User: The binder covers a mostly helical face of a nonribosomal peptide synthetase from Bacillales, along with the neighboring loops.
The target is: MRFSKQQQQFESFLTDKLKGKVKLYATVHRKAHDQPSKLWITYHQQEILRTDDLAFQVYVNRQYEEKTVNLARIPYNENWAIMMQLEERQALVNISDQIEQEAVAQGLYPAWWFYQALAIFYTLSIEDALCHEHPIVQALAMLDRRLGKRKLTILKPQHPLVEKFHALRCEVEGIRVLYSS
The starting 94-residue minibinder is: MIEILRPKVTKLLESFFKSFGLEYELVYIISELYYEDDDYDIYVIAAVLKNKDNDEFLIARIVFVPNRGKRRPTVRLKIRGPGSSYSFYFEIPA

Modelled complex:
């Protein structure tokens, strides 16, 4: 799907008060072949979500090399099911997962994660989107015209990105956020 | 360069699927990147895979790190389905 069609589909779900104010942008890395390597969303020209495949991958790989420098490598086996059982593998997996969680916590997201979230989101009811484990899916749901004011006032987002999008939506709708801290 | 890596990605994924008895197909490539500086280069493929049996989707991230300074070149593969805690992670010689 061409990016201009992705922009149209993205804007089609927005509540009326956000149309024209929330925008999806991309840049194509000159060596990227099929997909944009950077995507971001703005509200009144301020970034509210940024994805960057290159920044994500460079960060994760450098952290991984640093944190695994003294760890054993996975002994290669042609039958990958054998490698799956090795303690060397599990140790590397744990570190890789931790690094990716740290990247996401800092707001550093790969573009493929955003495309994945969009594909999922467009197939879901609003109720399923609000309960989905993918934080970008939940954040997109905050901007959706299917999400009414009553539901907005009782939601308690658990992820910083979802909190940010919820707060933005409540401000635009004139809703006070009724919660502690 | 990416067109050269695409057949290698396909062979890599076929070997993985065969080892686990999985029936997946490559649907499309989300991202193909190349980055290079003096002591570090990286090739990244992010691919969407579809399970032929139940229409579940997986995201494969395949990272080729041919230049790691003085370290041995590697291929890292990570496959995780959307909304899944399962992770297939491997690091193999390039």
């Amino acid at each position: 799907m061409r990016f201009s069609k992705q922009q149209q589909q993205f804007e089609s779900f927005l509540t009326d008060k956000l149309k024209g104010k929330v925008k999806l942008y991309a840049t194509v890395h000159r060596k990227a072949h099929d997909q944009p390597s950077k995507l971001w969303i703005t509200y009144h020209q301020q970034e509210i979500l940024r994805t960057d495949d290159l920044a994500f991958q460079v960060y994760v790989n450098r952290q991984y090399e640093e944190k695994t420098v003294n760890l054993a490598r996975i002994p290669y086996n042609e039958n990958w099911a054998i490698m799956m059982q090795l303690e060397e593998r599990q140790a590397l997996v744990n570190i890789s997962d931790q690094i990716e969680q740290e990247a996401v916590a800092q707001g550093l997201y790969p573009a493929w994660w955003f495309y994945q979230a969009l594909a999922i989101f467009y197939t879901l009811s609003i109720e399923d989107a609000l309960c989905h484990e993918h934080p970008i899916v939940q954040a997109l749901a905050m901007l959706d015209r299917r999400l009414g004011k009553r539901k907005l006032t009782i939601l308690k987002p658990q992820h910083p990105l979802v909190e940010k999008f919820h707060a933005l939506r409540c401000e635009v709708e004139g809703i006070r956020v009724l919660y502690s801290s | 360069m990416i067109e050269i890596l695409r057949p290698k990605v396909t062979k890599l994924l076929e070997s993985f699927f065969k080892s686990f008895g999985l029936e997946y197909e490559l649907v499309y490539i989300i991202s193909e990147l190349y980055y290079e500086d003096d002591d570090y280069d990286i090739y990244v493929i992010a691919a969407v895979l579809k399970n032929k049996d139940n229409d579940e989707f997986l995201i494969a991230r395949i990272v080729f790190v041919p230049n790691r300074g003085k370290r041995r070149p590697t291929v890292r593969l990570k496959i995780r389905g959307p909304g899944s805690s399962y992770s297939f992670y491997f690091e193999i010689p390039a």

Advisor: It lays its strands and a helix against that face. Every structure and binding effect here is a computed estimate, not a measurement.

User: Binder L77 rests on target W80, while E91 hydrogen-bonds to target Y64 and pairs with R73. Do L77N and E91N hurt or help?

Advisor: They hurt predicted binding badly, leaving no reliable placement. Losing a nonpolar contact or a salt bridge could be responsible. The start remains the working design.

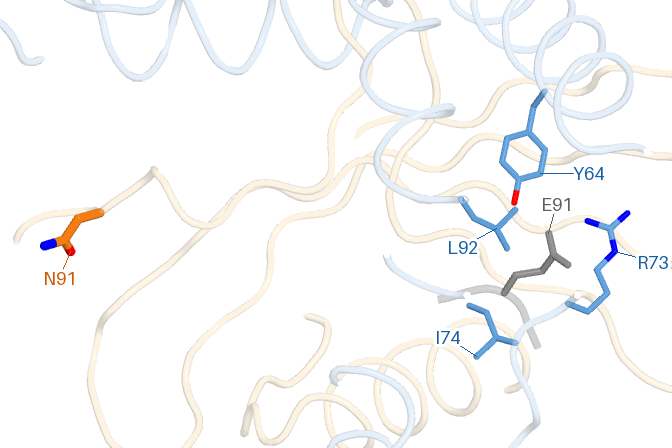
E91N near target Y64 and R73, with the old side chain gray, the new one orange and target residues blue. These views use one predicted model apiece and draw its polar contacts as dashes; a bond that most other predictions lack is treated as absent in the text.

User: Binder L33 touches target D53, R68 pairs with E65, and F90 nestles against W80, M83, M84 and R89. Are L33N, R68D and F90E likely to make it stickier?

Advisor: No, likely less sticky. The binder shifts: N33 meets target L54, D68 has no steady partner, and E90 lies against Y76. Glutamate probably suits F90's greasy site poorly, though the swaps aren't separated.

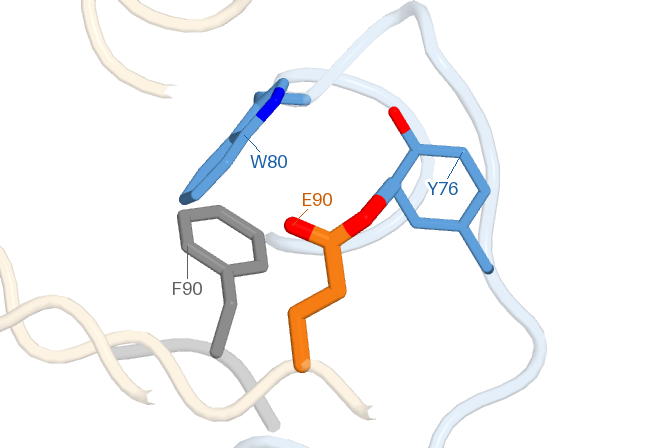
F90E with target Y76 and W80.

User: Binder A46 grazes target W112. Y89 sits among target Y64, L92, V93 and S96, hydrogen-bonding to Y64. Would I regret ordering A46D with Y89F?

Advisor: No, predicted binding improves, and this becomes the working design. F89 keeps those neighbors without the hydroxyl, which may suit a largely nonpolar pocket. D46 approaches like-charged target D53, so its contacts explain no gain.

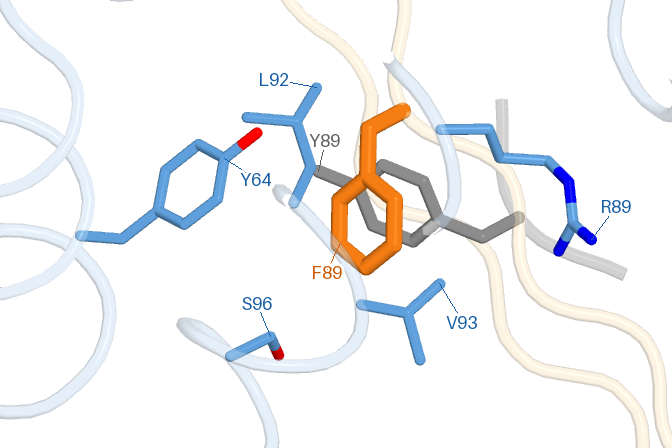
Y89F among target Y64, L92, V93 and S96.

User: Binder S19 hydrogen-bonds to the target backbone at E78 and W80, and Y40 brushes target N61 and R62. Do S19H and Y40D bring stronger binding?

Advisor: No, modelled binding weakens sharply. D40 bonds to target N61 and R62, but H19 merely leans on W80. Serine's lost backbone bonds may outweigh the new salt bridge.

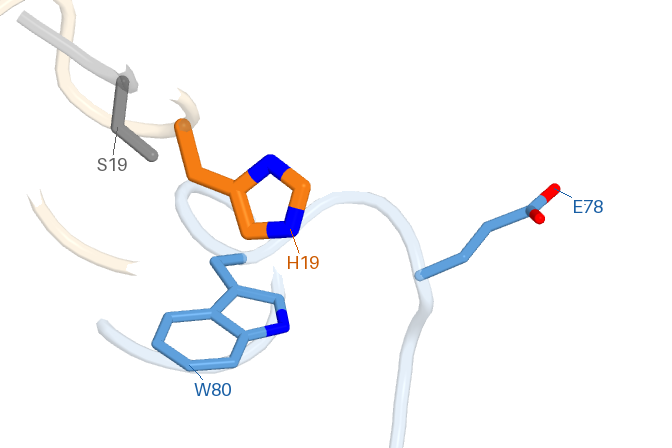
S19H beside target E78 and W80.

User: Binder D37 pairs with target R62, and R61 skims target D53, F56, Q57, P110 and W112. Do D37L and R61N hurt or help?

Advisor: Neither, in the prediction, so they aren't kept. L37 only brushes target R62, and binder N61 brushes Q57. Salt bridges trade elsewhere, perhaps evening things out.

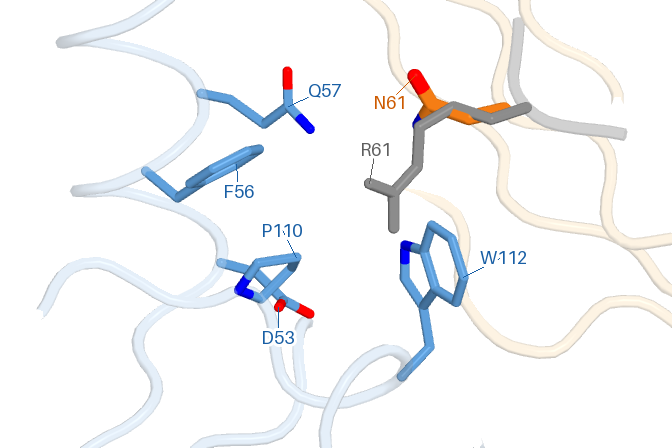
R61N near target D53, Q57 and W112.

User: Binder F16 lies against target W80, and E32 grazes K31, A32 and H33. Is the design stickier with F16S and E32K?

Advisor: No, likely far less sticky, with no trustworthy arrangement. Serine can't cover tryptophan as a ring does, and the new lysine might repel target K31.

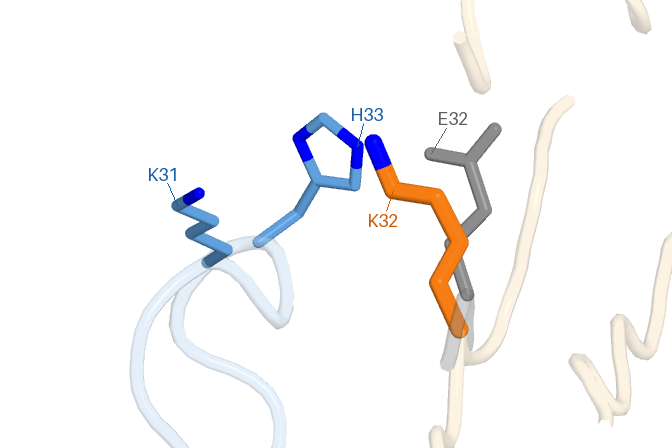
E32K near target K31 and H33.

User: Binder L12 touches target Y76 and W80, Y35 touches V58, and I92 touches Y76. Would I regret L12W, Y35F and I92L?

Advisor: Not really; predicted binding is about unchanged, and the working design stands. Each keeps its partners, and F35 adds target L54. These spots seem to tolerate similar hydrophobic chemistry.

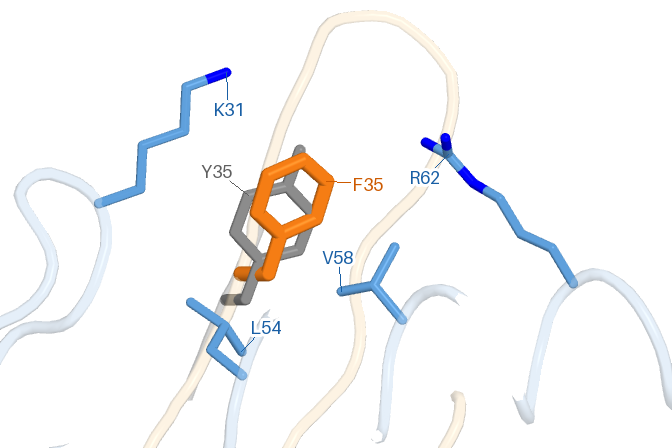
Y35F near target L54 and V58.

User: Binder Y40 brushes target N61 and R62, V44 touches Q57, and R76 bonds to target N61 while resting on Y64. Do Y40R, V44A and R76Q strengthen binding?

Advisor: Yes, stronger binding is predicted, and all three carry forward. R40 forms a salt bridge with target E65, while A44 and Q76 stay against Q57 and Y64. Binder I30 and S31 gain hydrogen bonds to target S37 and D53. The charge pair plausibly helps, as might the smaller side chains.

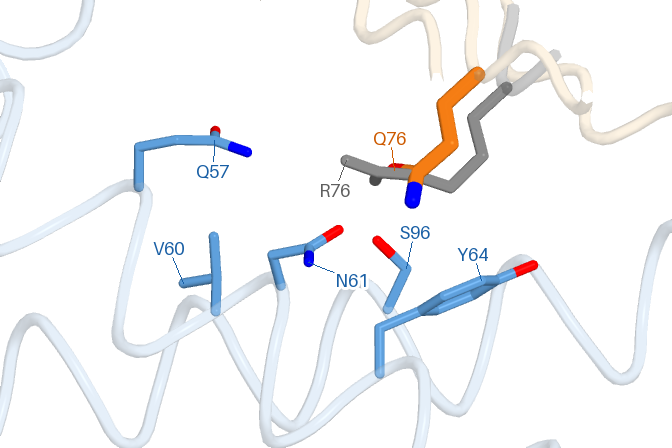
R76Q near target Q57, N61 and Y64.

User: Binder M1 and R72 sit in loops without steady target contacts. Do M1G and R72Y hurt or help?

Advisor: They hurt greatly in the model. G1 stays free, Y72 meets target R73, and the binder shifts, losing its L12 and S15 contacts with target Y76. The contacts don't reveal why it moves.

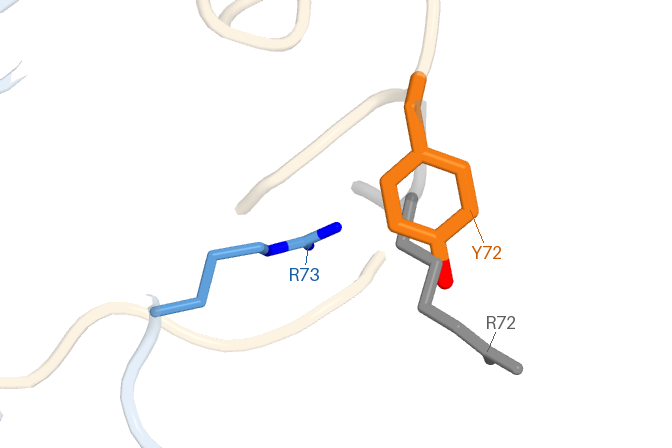
R72Y beside target R73.

User: Binder S31 hydrogen-bonds to target D53, and F90 now fits among I74, Y76, W80 and M83. Are S31R and F90W likely to add stickiness?

Advisor: No, expect much less; the binder finds no convincing position. Both side chains grow, possibly overcrowding snug sites.

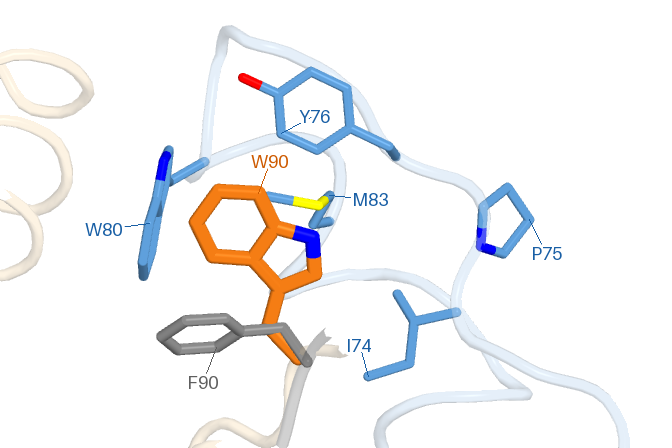
F90W with target I74, Y76, W80 and M83.

User: Binder V63 grazes target Q57 and N61, while K78 bonds to S96 and pairs with E100. Would I regret V63W and K78G?

Advisor: Probably; predicted binding gets far worse, and the placement is uncertain. Glycine gives up lysine's polar links and may loosen the strand, while tryptophan may not fit.

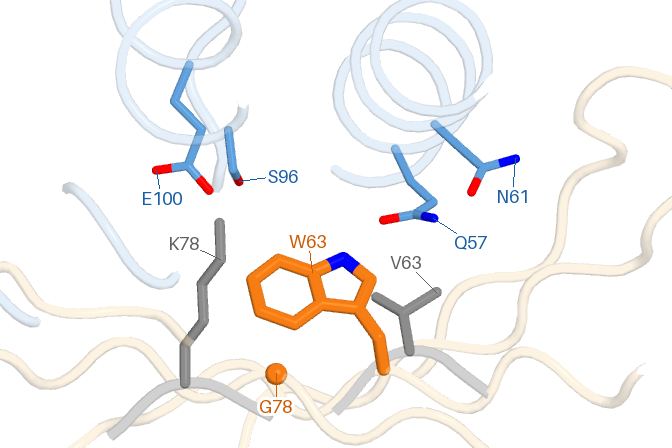
K78G and V63W with target Q57, N61, S96 and E100.

User: Binder S15 hydrogen-bonds to target Y76 and W80. S87 touches V93 and makes a backbone bond with R89. Do S15G and S87R bring stronger binding?

Advisor: No; computed binding roughly matches the working design, which stays. G15 loses contact and R87 just grazes target M84. Binder L12 and F20 gain contacts with target W80 and A81, perhaps compensating.

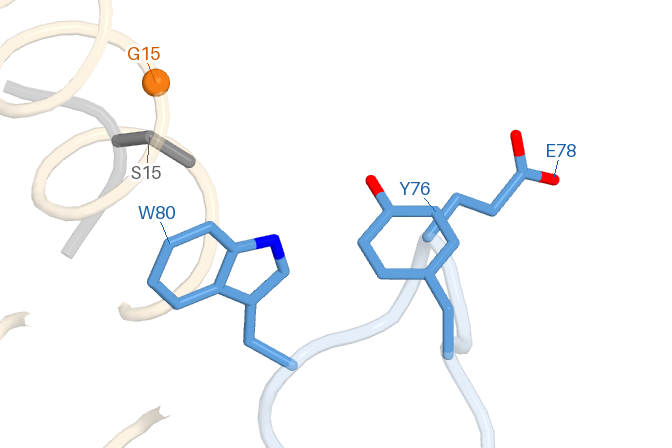
S15G near target Y76, E78 and W80.

User: Binder A44 touches target Q57, V63 skims Q57 and N61, and R71 sits near like-charged R73. Do A44L, V63P and R71I hurt or help?

Advisor: They hurt severely in the prediction, yielding no dependable complex. Proline could break the strand's hydrogen bonding, and leucine may crowd a spot that accommodates alanine or valine.

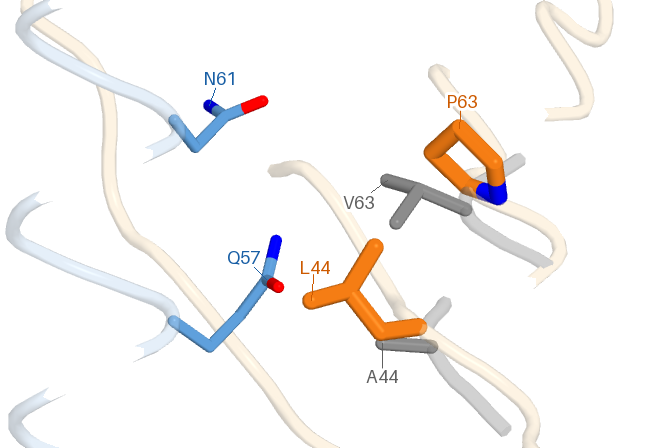
A44L and V63P facing target Q57 and N61.

User: Binder S15 bonds to target Y76 and W80, and F16 rests on W80. E91 touches R73, its backbone bonding to I74 and Y76. Stickier with S15Q, F16Y and E91D?

Advisor: No, likely less sticky. Y16 and D91 keep their contacts, but Q15 holds only target Y76. Glycine lost that W80 bond without evident cost, so added bulk or polarity on the helix is a likelier cause.

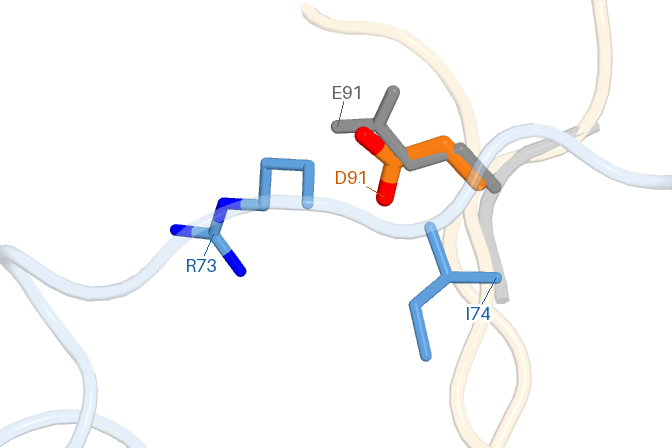
E91D beside target R73 and I74.

User: Binder D37 pairs with target R62, and R61 now touches F56 and bonds to Q57. Would I regret D37L and R61N in this working design?

Advisor: No, this time predicted binding improves, and both are kept. L37 lies across target V58, N61 and R62, and binder N61 meets W112. Binder D38 takes over the R62 salt bridge, and Y35 bonds to target N61. The intervening swaps may have let leucine settle closer, so context seems to matter.

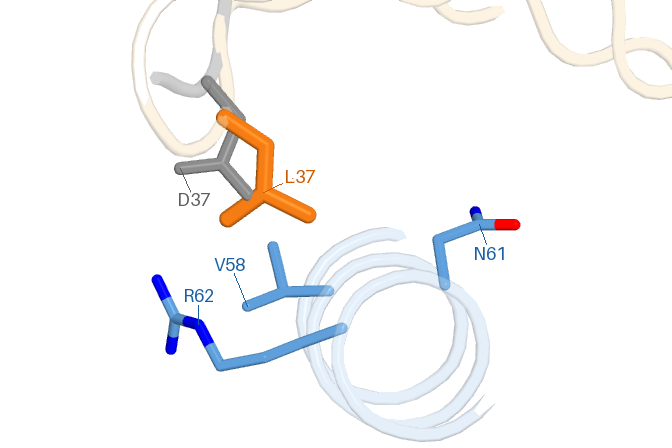
D37L against target V58, N61 and R62.

User: Binder Y28 touches target Q35, and binder N61 touches W112. Do Y28D and N61E strengthen binding?

Advisor: No, binding is predicted to weaken. D28 meets target K31, and E61 bonds to W112 but nears negative E100. Binder I30 loses target A111, W112 and Y115. Repulsion and lost packing could both contribute.

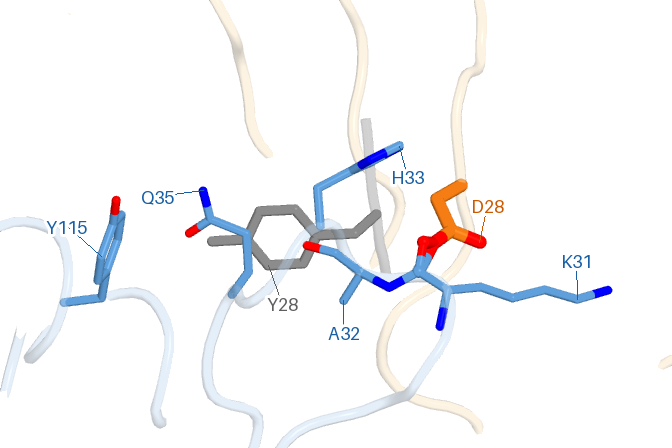
Y28D near target K31, H33 and Q35.

User: Binder E91 touches target R73 and backbone-bonds to I74 and Y76, while I92 rests on Y76. Do E91D and I92V hurt or help?

Advisor: Neither, as modelled, so they aren't adopted. D91 keeps the backbone bonds and pairs with target R73, and V92 still reaches Y76. Shorter side chains apparently suffice here.

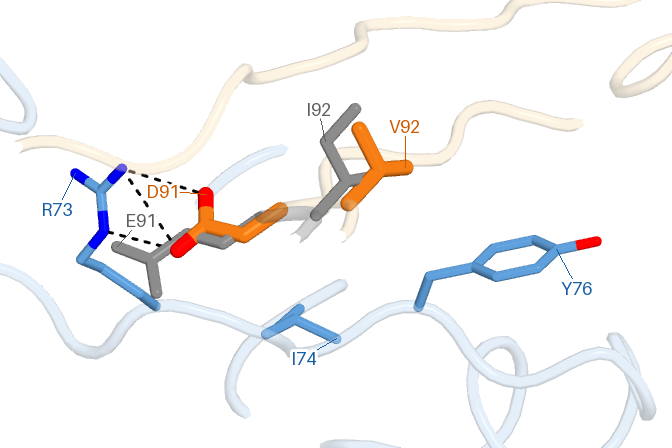
E91D and I92V with target R73, I74 and Y76.

User: Binder Y35 covers target L54, Q57 and V58, hydrogen-bonding to Q57's backbone and N61. E91 still touches target R73. Are Y35F and E91D likely to make it stickier?

Advisor: No, likely about unchanged, and the working design stays. F35 keeps the packing without the hydrogen bonds, and D91 again pairs with target R73. The ring seems to matter more than its hydroxyl.

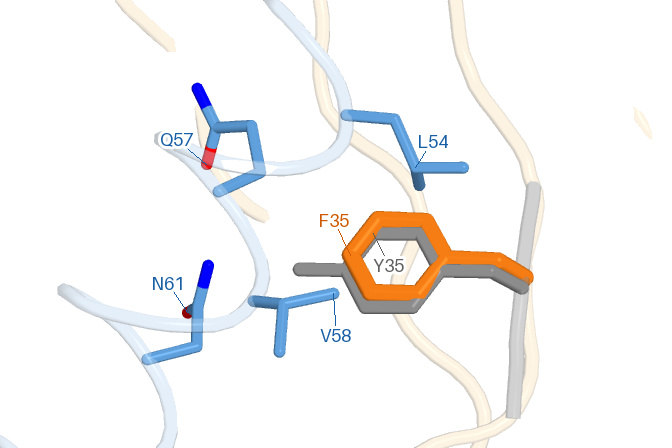
Y35F with target L54, Q57, V58 and N61.

User: Which design is best overall, and what does this target want?

Advisor: The best carries D37L, Y40R, V44A, A46D, R61N, R76Q and Y89F. It is predicted to bind far better than the start, with a confidently modelled interface.
Its sequence is: MIEILRPKVTKLLESFFKSFGLEYELVYIISELYYELDDRDIYAIDAVLKNKDNDEFLIANIVFVPNRGKRRPTVQLKIRGPGSSYSFFFEIPA

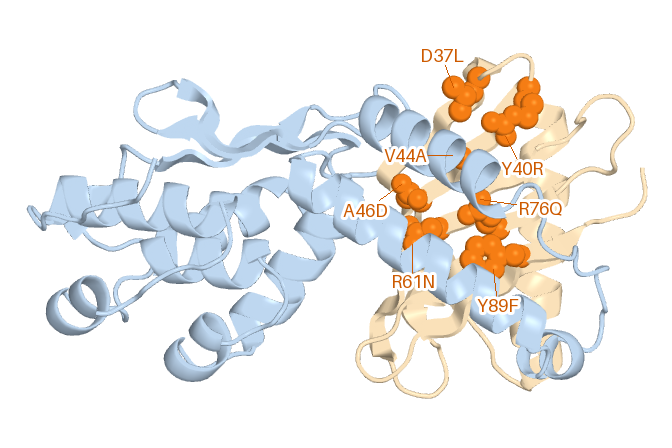
The final complex, target pale blue and binder pale orange, with side chains that differ from the start as orange spheres.

Advisor: The predictions favor hydrophobic cover for the target's Y76, W80, M83 and M84 patch, from binder F16, F20, L77, F88 and F90, with a small hydrogen-bonding serine at 19. They favor phenylalanine at binder 89 against target Y64, L92 and V93, a ring at 35 and leucine at 37 over target V58, and I30 against target W112. Around these, binder D38, R40 and K78 supply opposite charges for target R62, E65 and E100, and the backbone at 91 bonds to target I74 and Y76.

They disfavor small polar or charged replacements on the W80 patch, extra bulk at binder 31, 44, 63 or 90, proline or glycine within strands, and an acid at binder 61. Since the swaps came in groups, each single-position preference remains an inference.